Minibinder edits against Nocardia TniQ

The target is the TniQ protein from Nocardia.

Target sequence: MNRVDTAAILEEIAAYDQRDITADTITHWHDTIGHLPKDVASEAVSIHHKTSSFRITPEQLLDIATHITTRQTSAPHRKRRAVMLAYQVNGAINDHCPNCDAQPGHTCTAATGEEAHAPCIARLVGKTTAA

Starting minibinder: SARRMLHLILIAAVMDAIRAADPGMSPKRAAAYQRELGALLRDPGLTDMQAVEKFLKKNRMSKRVQRRAMRDAQSFYDAFMRAQ

Co-folded model of the target and the binder:
């Protein structure tokens, strides 16, 4: 993130703890956290203020950012569970899909050729659609 | 305020350019520069970039420092305006 992004993160922090922001504050924080994506840093600020009453330091932000990065590498697993729960609706995973021809036990295919994150509507309603 | 934050960003950019050319600059000297540039940025007769240019010329910064400070300050000014 650039210095403008760092200043925006510092404004988010100051909204919680009302700290004074100076040019030296921006330089110090940018030197420490400037390598992070802005969205990761913003989430770290939010997490800190949900879990602690202490003013966030650059080092604490970095620690939380590491946790976010680790959780993001686990995001495919959590997304997979949500996808599989969607396919359990009406036992859709156990049915052949009359729309995309997915076999029992397999997820549907989206128009893009990728795995559909929810079953085709025809698979959900429990009736074979006359194609 | 948005204006105050923009001025802090511009001061930081200019100080980075000065510190790169004078890594031994004292904290007291750095604070004096920041106060002086801050005062020029608050001058209603100057645009922000005019204030930066006036500061650099008044303090007789090298051509290299002036070129970097003006380039970086303009870049951050434009990025800040896009983010509003």
């Amino acid at each position: 993130m650039n210095r403008v992004d760092t200043a925006a993160i510092l404004e988010e922090i100051a909204a919680y703890d009302q700290r004074d922001i100076t040019a030296d504050t921006i330089t110090h924080w940018h030197d420490t956290i400037g390598h992070l994506p802005k969205d990761v840093a913003s989430e770290a600020v939010s997490i800190h203020h949900k879990t602690s009453s202490f003013r966030i330091t650059p080092e604490q932000l970095l620690d939380i950012a590491t946790h976010i990065t680790t959780r993001q590498t686990s995001a495919p697993h959590r997304k997979r569970r949500a996808v599989m729960l969607a396919y359990q609706v009406n036992g859709a995973i156990n049915d052949h899909c009359p729309n995309c021809d997915a076999q029992p036990g397999h997820t549907c295919t989206a128009a893009t050729g990728e795995e559909a994150h929810a079953p085709c509507i025809a698979r959900l309603v429990g009736k074979t659609t006359a194609a | 305020s948005a204006r105050r934050m923009l001025h802090l960003i511009l001061i930081a950019a200019v100080m980075d350019a000065i510190r790169a050319a004078d890594p031994g600059m004292s904290p007291k000297r750095a604070a004096a520069y920041q106060r002086e540039l801050g005062a020029l940025l608050r001058d209603p007769g100057l645009t922000d970039m005019q204030a930066v240019e006036k500061f650099l010329k008044k303090n007789r910064m090298s051509k290299r420092v002036q070129r970097r400070a003006m380039r970086d300050a303009q870049s951050f000014y434009d990025a800040f305006m896009r983010a509003q």

All structures and effects on binding described here are computed rather than measured, and reflect how a structure prediction model judges each interface.

The first mutant carries the binder edit D16W and is predicted to bind worse than the starting design, which remains the parent sequence. Asp16, on helix 1, forms a salt bridge with the target's Arg3. Tryptophan removes the negative charge and adds a bulky ring, and either change may explain why the binder no longer has a reliable placement.

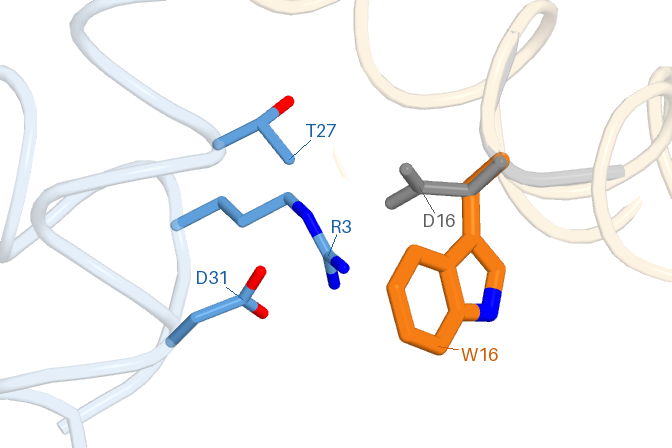
D16W laid onto the parent's pose near target Arg3, Thr27 and Asp31, with the old side chain in gray, the new one in orange and target residues in blue. In every panel, a dashed line is a polar contact in that particular model; the discussion ignores those that don't recur across predictions.

For L8F, the predicted effect is negative. Leu8, on binder helix 1, rests against Ile21 and Thr22 in a target loop. With phenylalanine the binding mode is uncertain, perhaps because a rigid ring fits this loop less well than the smaller leucine.

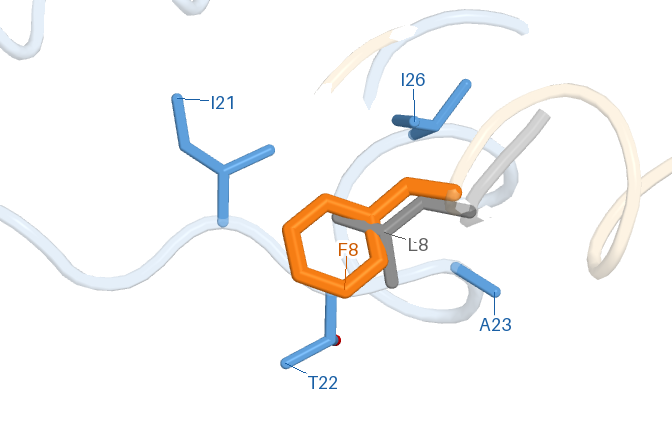
L8F with target Ile21, Thr22, Ala23 and Ile26.

A12H is expected to reduce affinity. Ala12, also on binder helix 1, only grazes the target's Ala23 and Thr27. The mutant gives no dependable complex, which suggests that histidine is too large or too polar for the space between the two proteins.

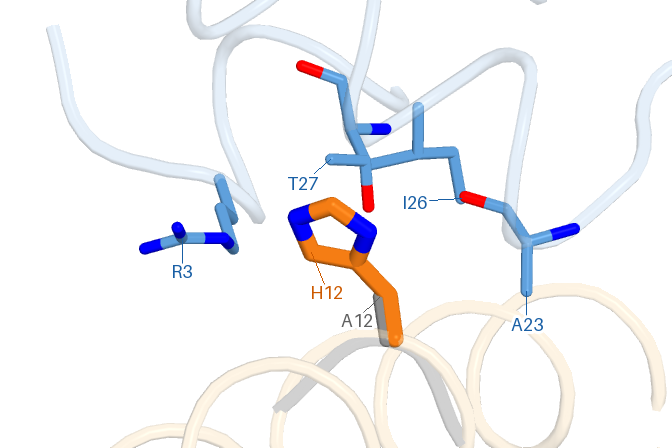
A12H overlaid on the parent's pose, with target Arg3, Ala23, Ile26 and Thr27.

On binder helix 4, F76K has a negative predicted effect. Phe76 lies against the target's Arg3, whereas the lysine mutant cannot be placed with confidence. Repulsion between the new positive charge and that arginine is a plausible cause.

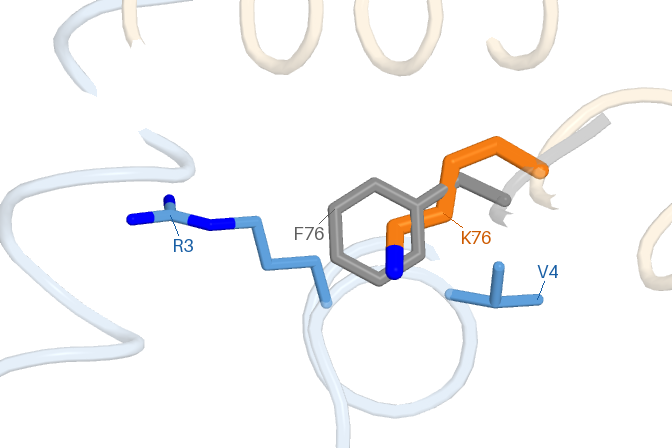
F76K beside target Arg3 and Val4.

The Q34R mutant is predicted to bind worse than the parent sequence. Gln34 reaches from binder helix 2 to hydrogen bond with the target's Asp24. Arginine could in principle pair with that aspartate, yet no convincing arrangement emerges, and the contacts do not explain why.

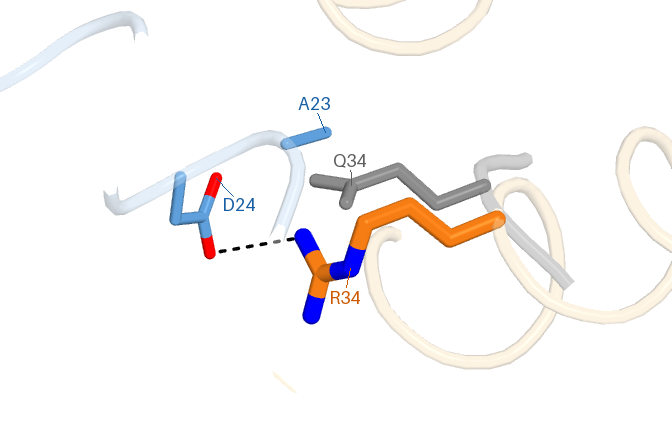
Q34R near target Ala23 and Asp24.

F80Y is expected to enhance affinity, and the edit is carried into the parent sequence. Both phenylalanine and tyrosine at this helix 4 position of the binder sit against the target's Val4, so the aromatic contact is preserved. The added hydroxyl has no evident target partner, leaving the gain unexplained by the contacts.

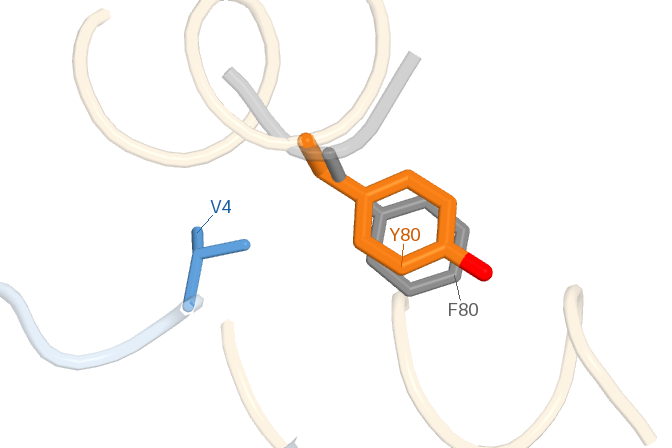
F80Y next to target Val4.

With R19K, the binder is predicted to bind worse than the Tyr80 parent. Arg19, on helix 1, makes a salt bridge with the target's Asp24. Lysine keeps the charge, but the binder's position becomes doubtful, so the pairing may depend on arginine's longer reach or its broad guanidinium group.

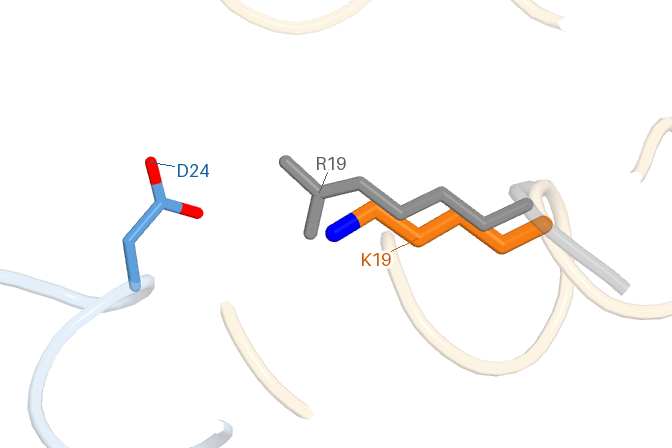
R19K with target Asp24.

The predicted effect of D16V is strongly negative. Valine cannot replace the salt bridge from binder Asp16 to target Arg3, and the complex is poorly defined. Since a small hydrophobic residue and a large one both lose here, the missing charge is a likelier common cause than bulk.

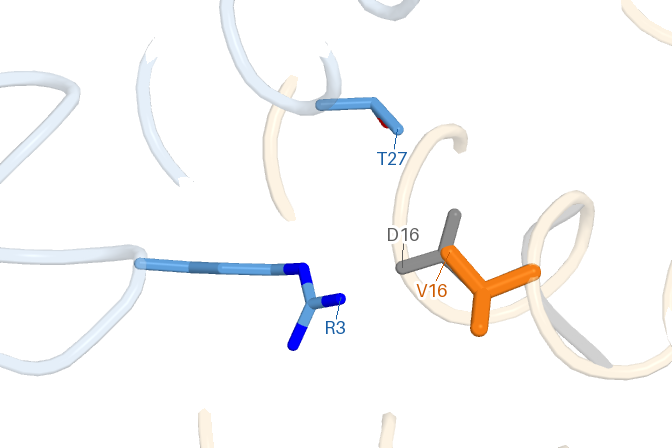
D16V superimposed on the parent's pose, near target Arg3 and Thr27.

L8R is expected to reduce affinity sharply. The binder's Leu8 covers target Ile21 and Thr22, while the arginine mutant finds no clear way to dock. Burying a charge against this partly hydrophobic surface is probably costly, and together with L8F the result points to a preference for an aliphatic side chain.

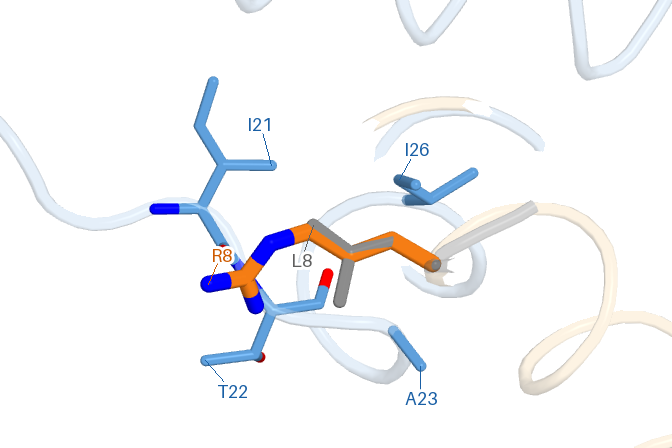
L8R laid onto the parent's pose, with target Ile21, Thr22, Ala23 and Ile26.

The A12M mutant is predicted to bind far worse. In the current parent sequence, Ala12 sits against the target's Ala23, and with methionine there is no trustworthy placement. Methionine is nonpolar, so this loss and the one with histidine are most simply read as a shortage of room.

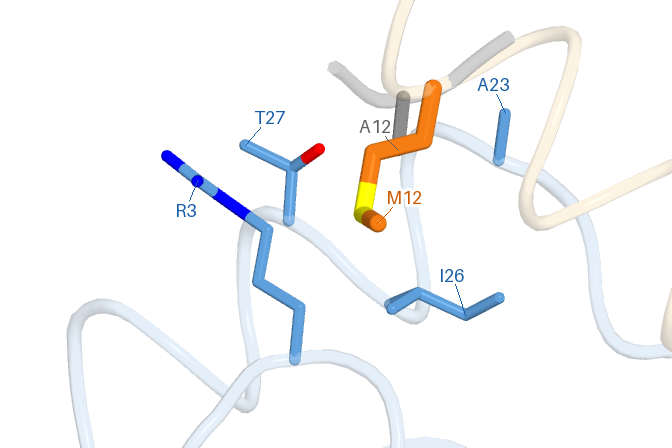
A12M among target Arg3, Ala23, Ile26 and Thr27.

Y80A has a large negative predicted effect. The edit strips away the binder ring that lies on the target's Val4, and the binding mode becomes uncertain. Alanine is probably too short to supply the contact that both phenylalanine and tyrosine make.

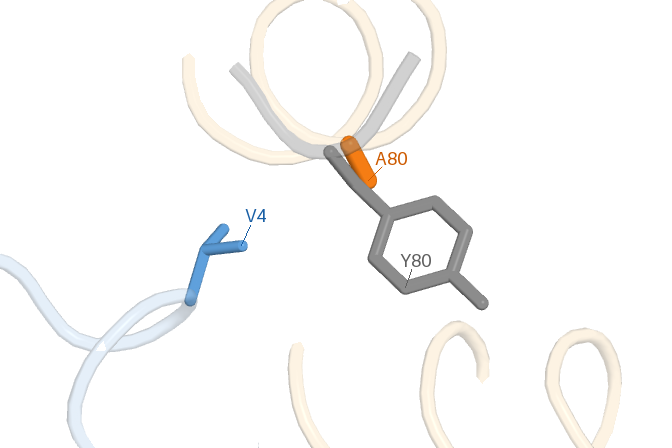
Y80A beside target Val4.

A12V is expected to enhance affinity greatly, and Val12 joins Tyr80 in the parent sequence. Where alanine meets only the target's Ala23, valine also reaches Arg3 and Ile26. Its short, branched side chain appears to fill a shallow hollow that alanine leaves partly empty and that the longer methionine and histidine may overfill.

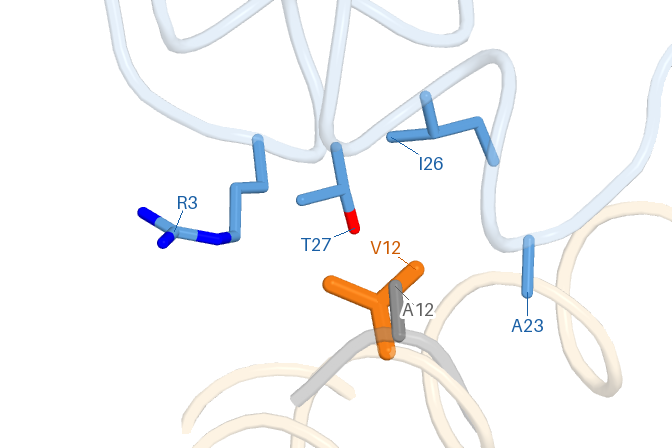
A12V among target Arg3, Ala23, Ile26 and Thr27.

Against this new parent, V12E is predicted to bind much worse. The binder gives up valine's packing with target Arg3, Ala23 and Ile26, and no reliable complex takes its place. Despite the nearby arginine, glutamate is likely too long and too polar for this tight, largely nonpolar spot.

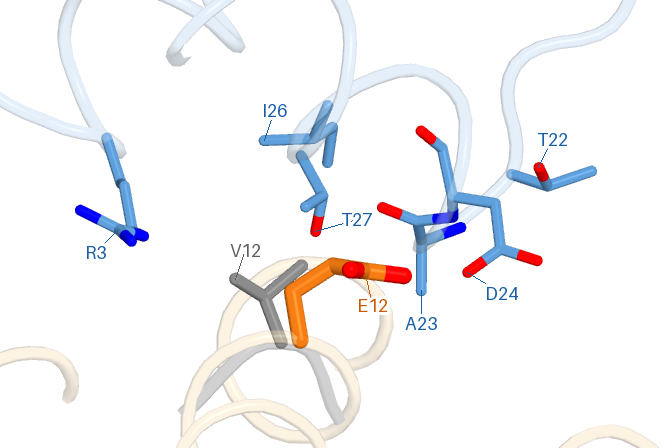
V12E overlaid on the parent's pose, with target Arg3, Thr22, Ala23, Asp24, Ile26 and Thr27.

For R19H, the predicted effect is negative. The salt bridge from binder Arg19 to target Asp24 disappears, and histidine makes no consistent contact with the target. It is shorter than arginine and mostly neutral, so alongside R19K it suggests that this position needs both charge and reach.

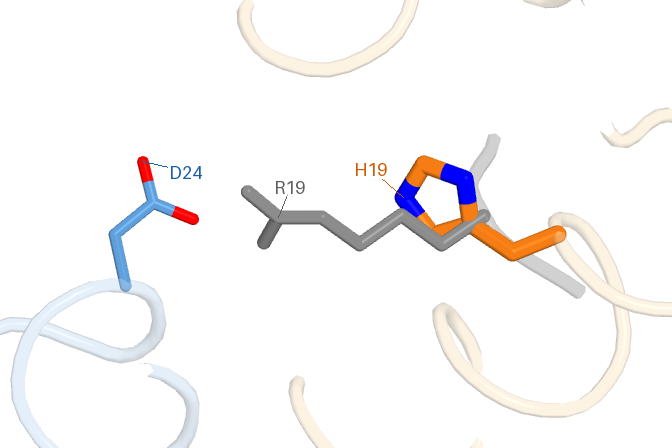
R19H with target Asp24.

D16W, now made in the parent carrying Val12 and Tyr80, is expected to reduce affinity substantially. This time the tryptophan is seen lying against the target's Arg3, and binder Phe76 and Ala79 gain contacts with target Val4. The extra packing apparently cannot make up for the lost salt bridge to Arg3.

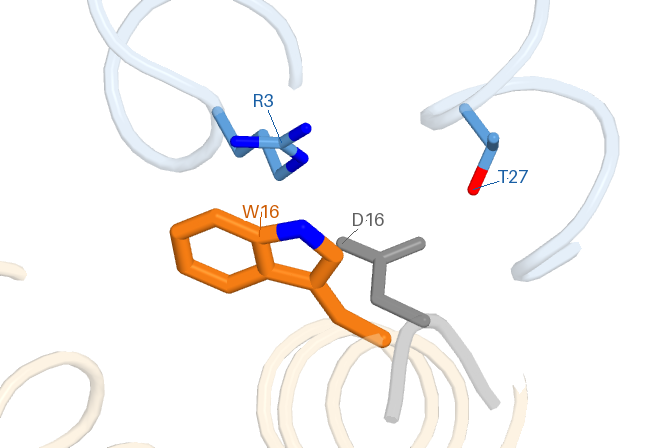
D16W near target Arg3 and Thr27.

The predicted effect of F76D is strongly positive, and the parent sequence takes on Asp76. Aspartate keeps phenylalanine's packing against the target's Arg3 and adds a salt bridge, so that binder Asp16 and Asp76 both pair with this arginine. Elsewhere, binder Leu8 gains contact with target Ala23, and binder Ala13 with target Arg3. Given the loss with lysine at position 76, charge complementarity is a likely explanation.

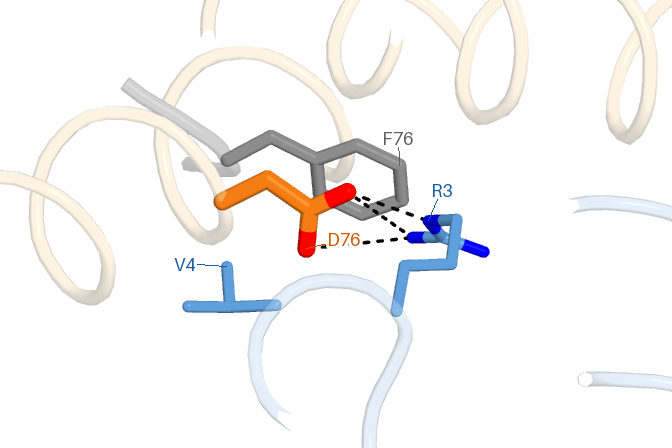
F76D beside target Arg3 and Val4.

The D76E mutant is predicted to bind far worse than the Asp76 parent. Glutamate retains both the packing and the salt bridge with target Arg3, but binder Ala13 loses touch with that arginine. The extra methylene may shift Arg3 away from binder helix 1, although so small a change in contacts does not fully account for the size of the loss.

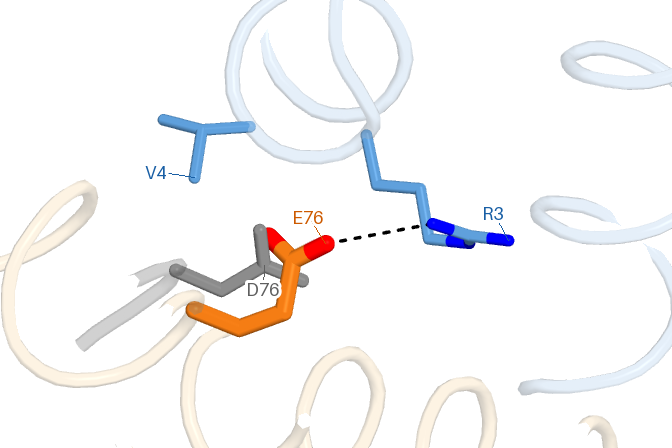
D76E beside target Arg3 and Val4.

I9E is expected to reduce affinity markedly. Ile9, on binder helix 1, nestles against Val4 and Ala7 on a target helix, and with glutamate the binder cannot be positioned reliably. These nonpolar neighbours presumably offer a carboxylate nothing in exchange for the water it would shed.

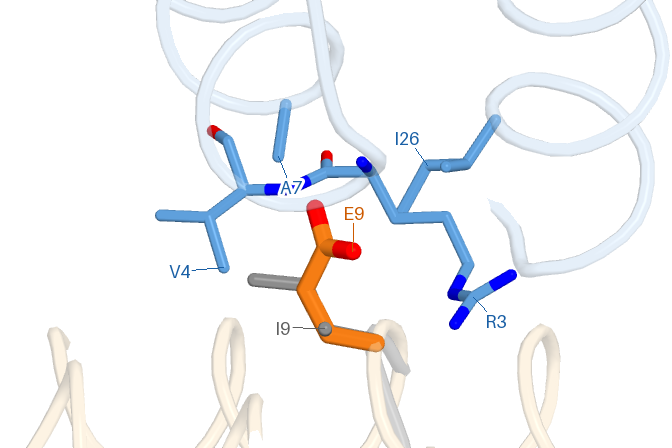
I9E superimposed on the parent's pose, with target Arg3, Val4, Ala7 and Ile26.

Q34F has a negative predicted effect and is not kept. The binder trades glutamine's hydrogen bond with target Asp24 for a ring resting on target Ala23. It also loses the contacts of Leu8 with target Ile21 and of Ile11 with target Ala23, along with the salt bridge from Arg19 to target Asp24. The ring seems to make room for itself at the expense of binder helix 1.

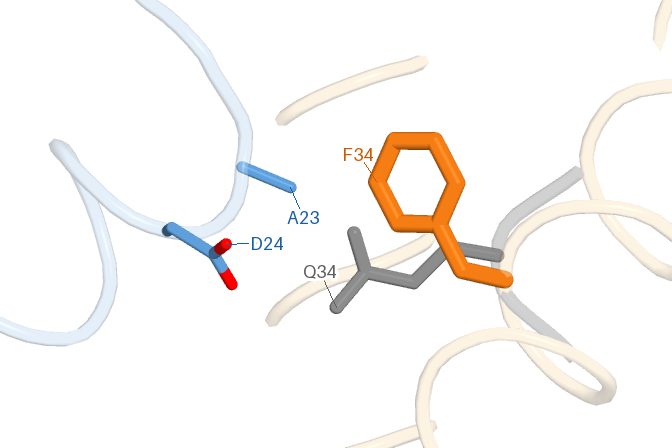
Q34F near target Ala23 and Asp24.

The best design overall combines A12V, F76D and F80Y. It is predicted to bind far better than the starting design, and its interface is modelled with confidence.

Final sequence: SARRMLHLILIVAVMDAIRAADPGMSPKRAAAYQRELGALLRDPGLTDMQAVEKFLKKNRMSKRVQRRAMRDAQSDYDAYMRAQ

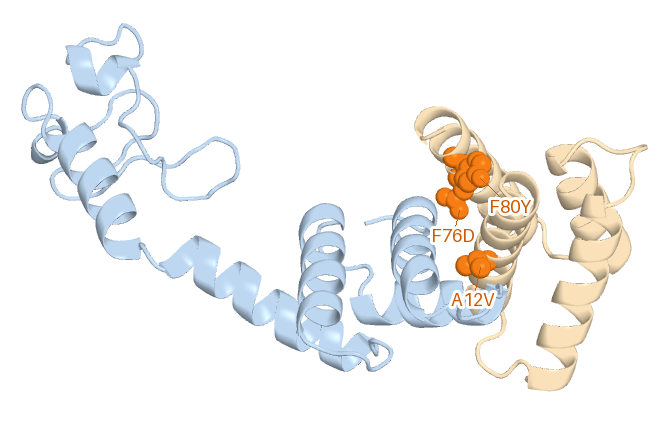
The whole final complex, with the target in pale blue, the binder in pale orange and the side chains from A12V, F76D and F80Y as orange spheres.

The predictions favor a binder that surrounds the target's Arg3 with short acidic side chains. Binder Asp16 and Asp76 supply the salt bridges, while Val12 and Ala13 lie against the same arginine. Valine or tryptophan at position 16 and lysine at 76 are disfavored, and even glutamate is a poor substitute for Asp76.

Along binder helix 1, they favor aliphatic residues of the right size: Leu8 against target Ile21, Thr22, Ala23 and Ile26, Ile9 against target Val4 and Ala7, and Val12 among target Arg3, Ala23, Ile26 and Thr27. The charged residues tried at these positions are all predicted to be very costly, and phenylalanine at 8 and histidine or methionine at 12 also lose. Binder position 80 does best with an aromatic ring on target Val4, preferably tyrosine.

At the target's Asp24, the favored partners are binder Arg19 and Gln34, rather than lysine or histidine at 19 and arginine or phenylalanine at 34. The remaining contacts are not tested by any edit: binder Arg4 pairs with target Asp20 and the Ile21 backbone, binder Met5 lies on target Ala7, Glu11 and Ile21, and binder Ile11 meets target Ala23. Where edits are tested, the predictions favor matching side chain length and shape as well as charge, since even swaps that preserve the charge are expected to reduce affinity.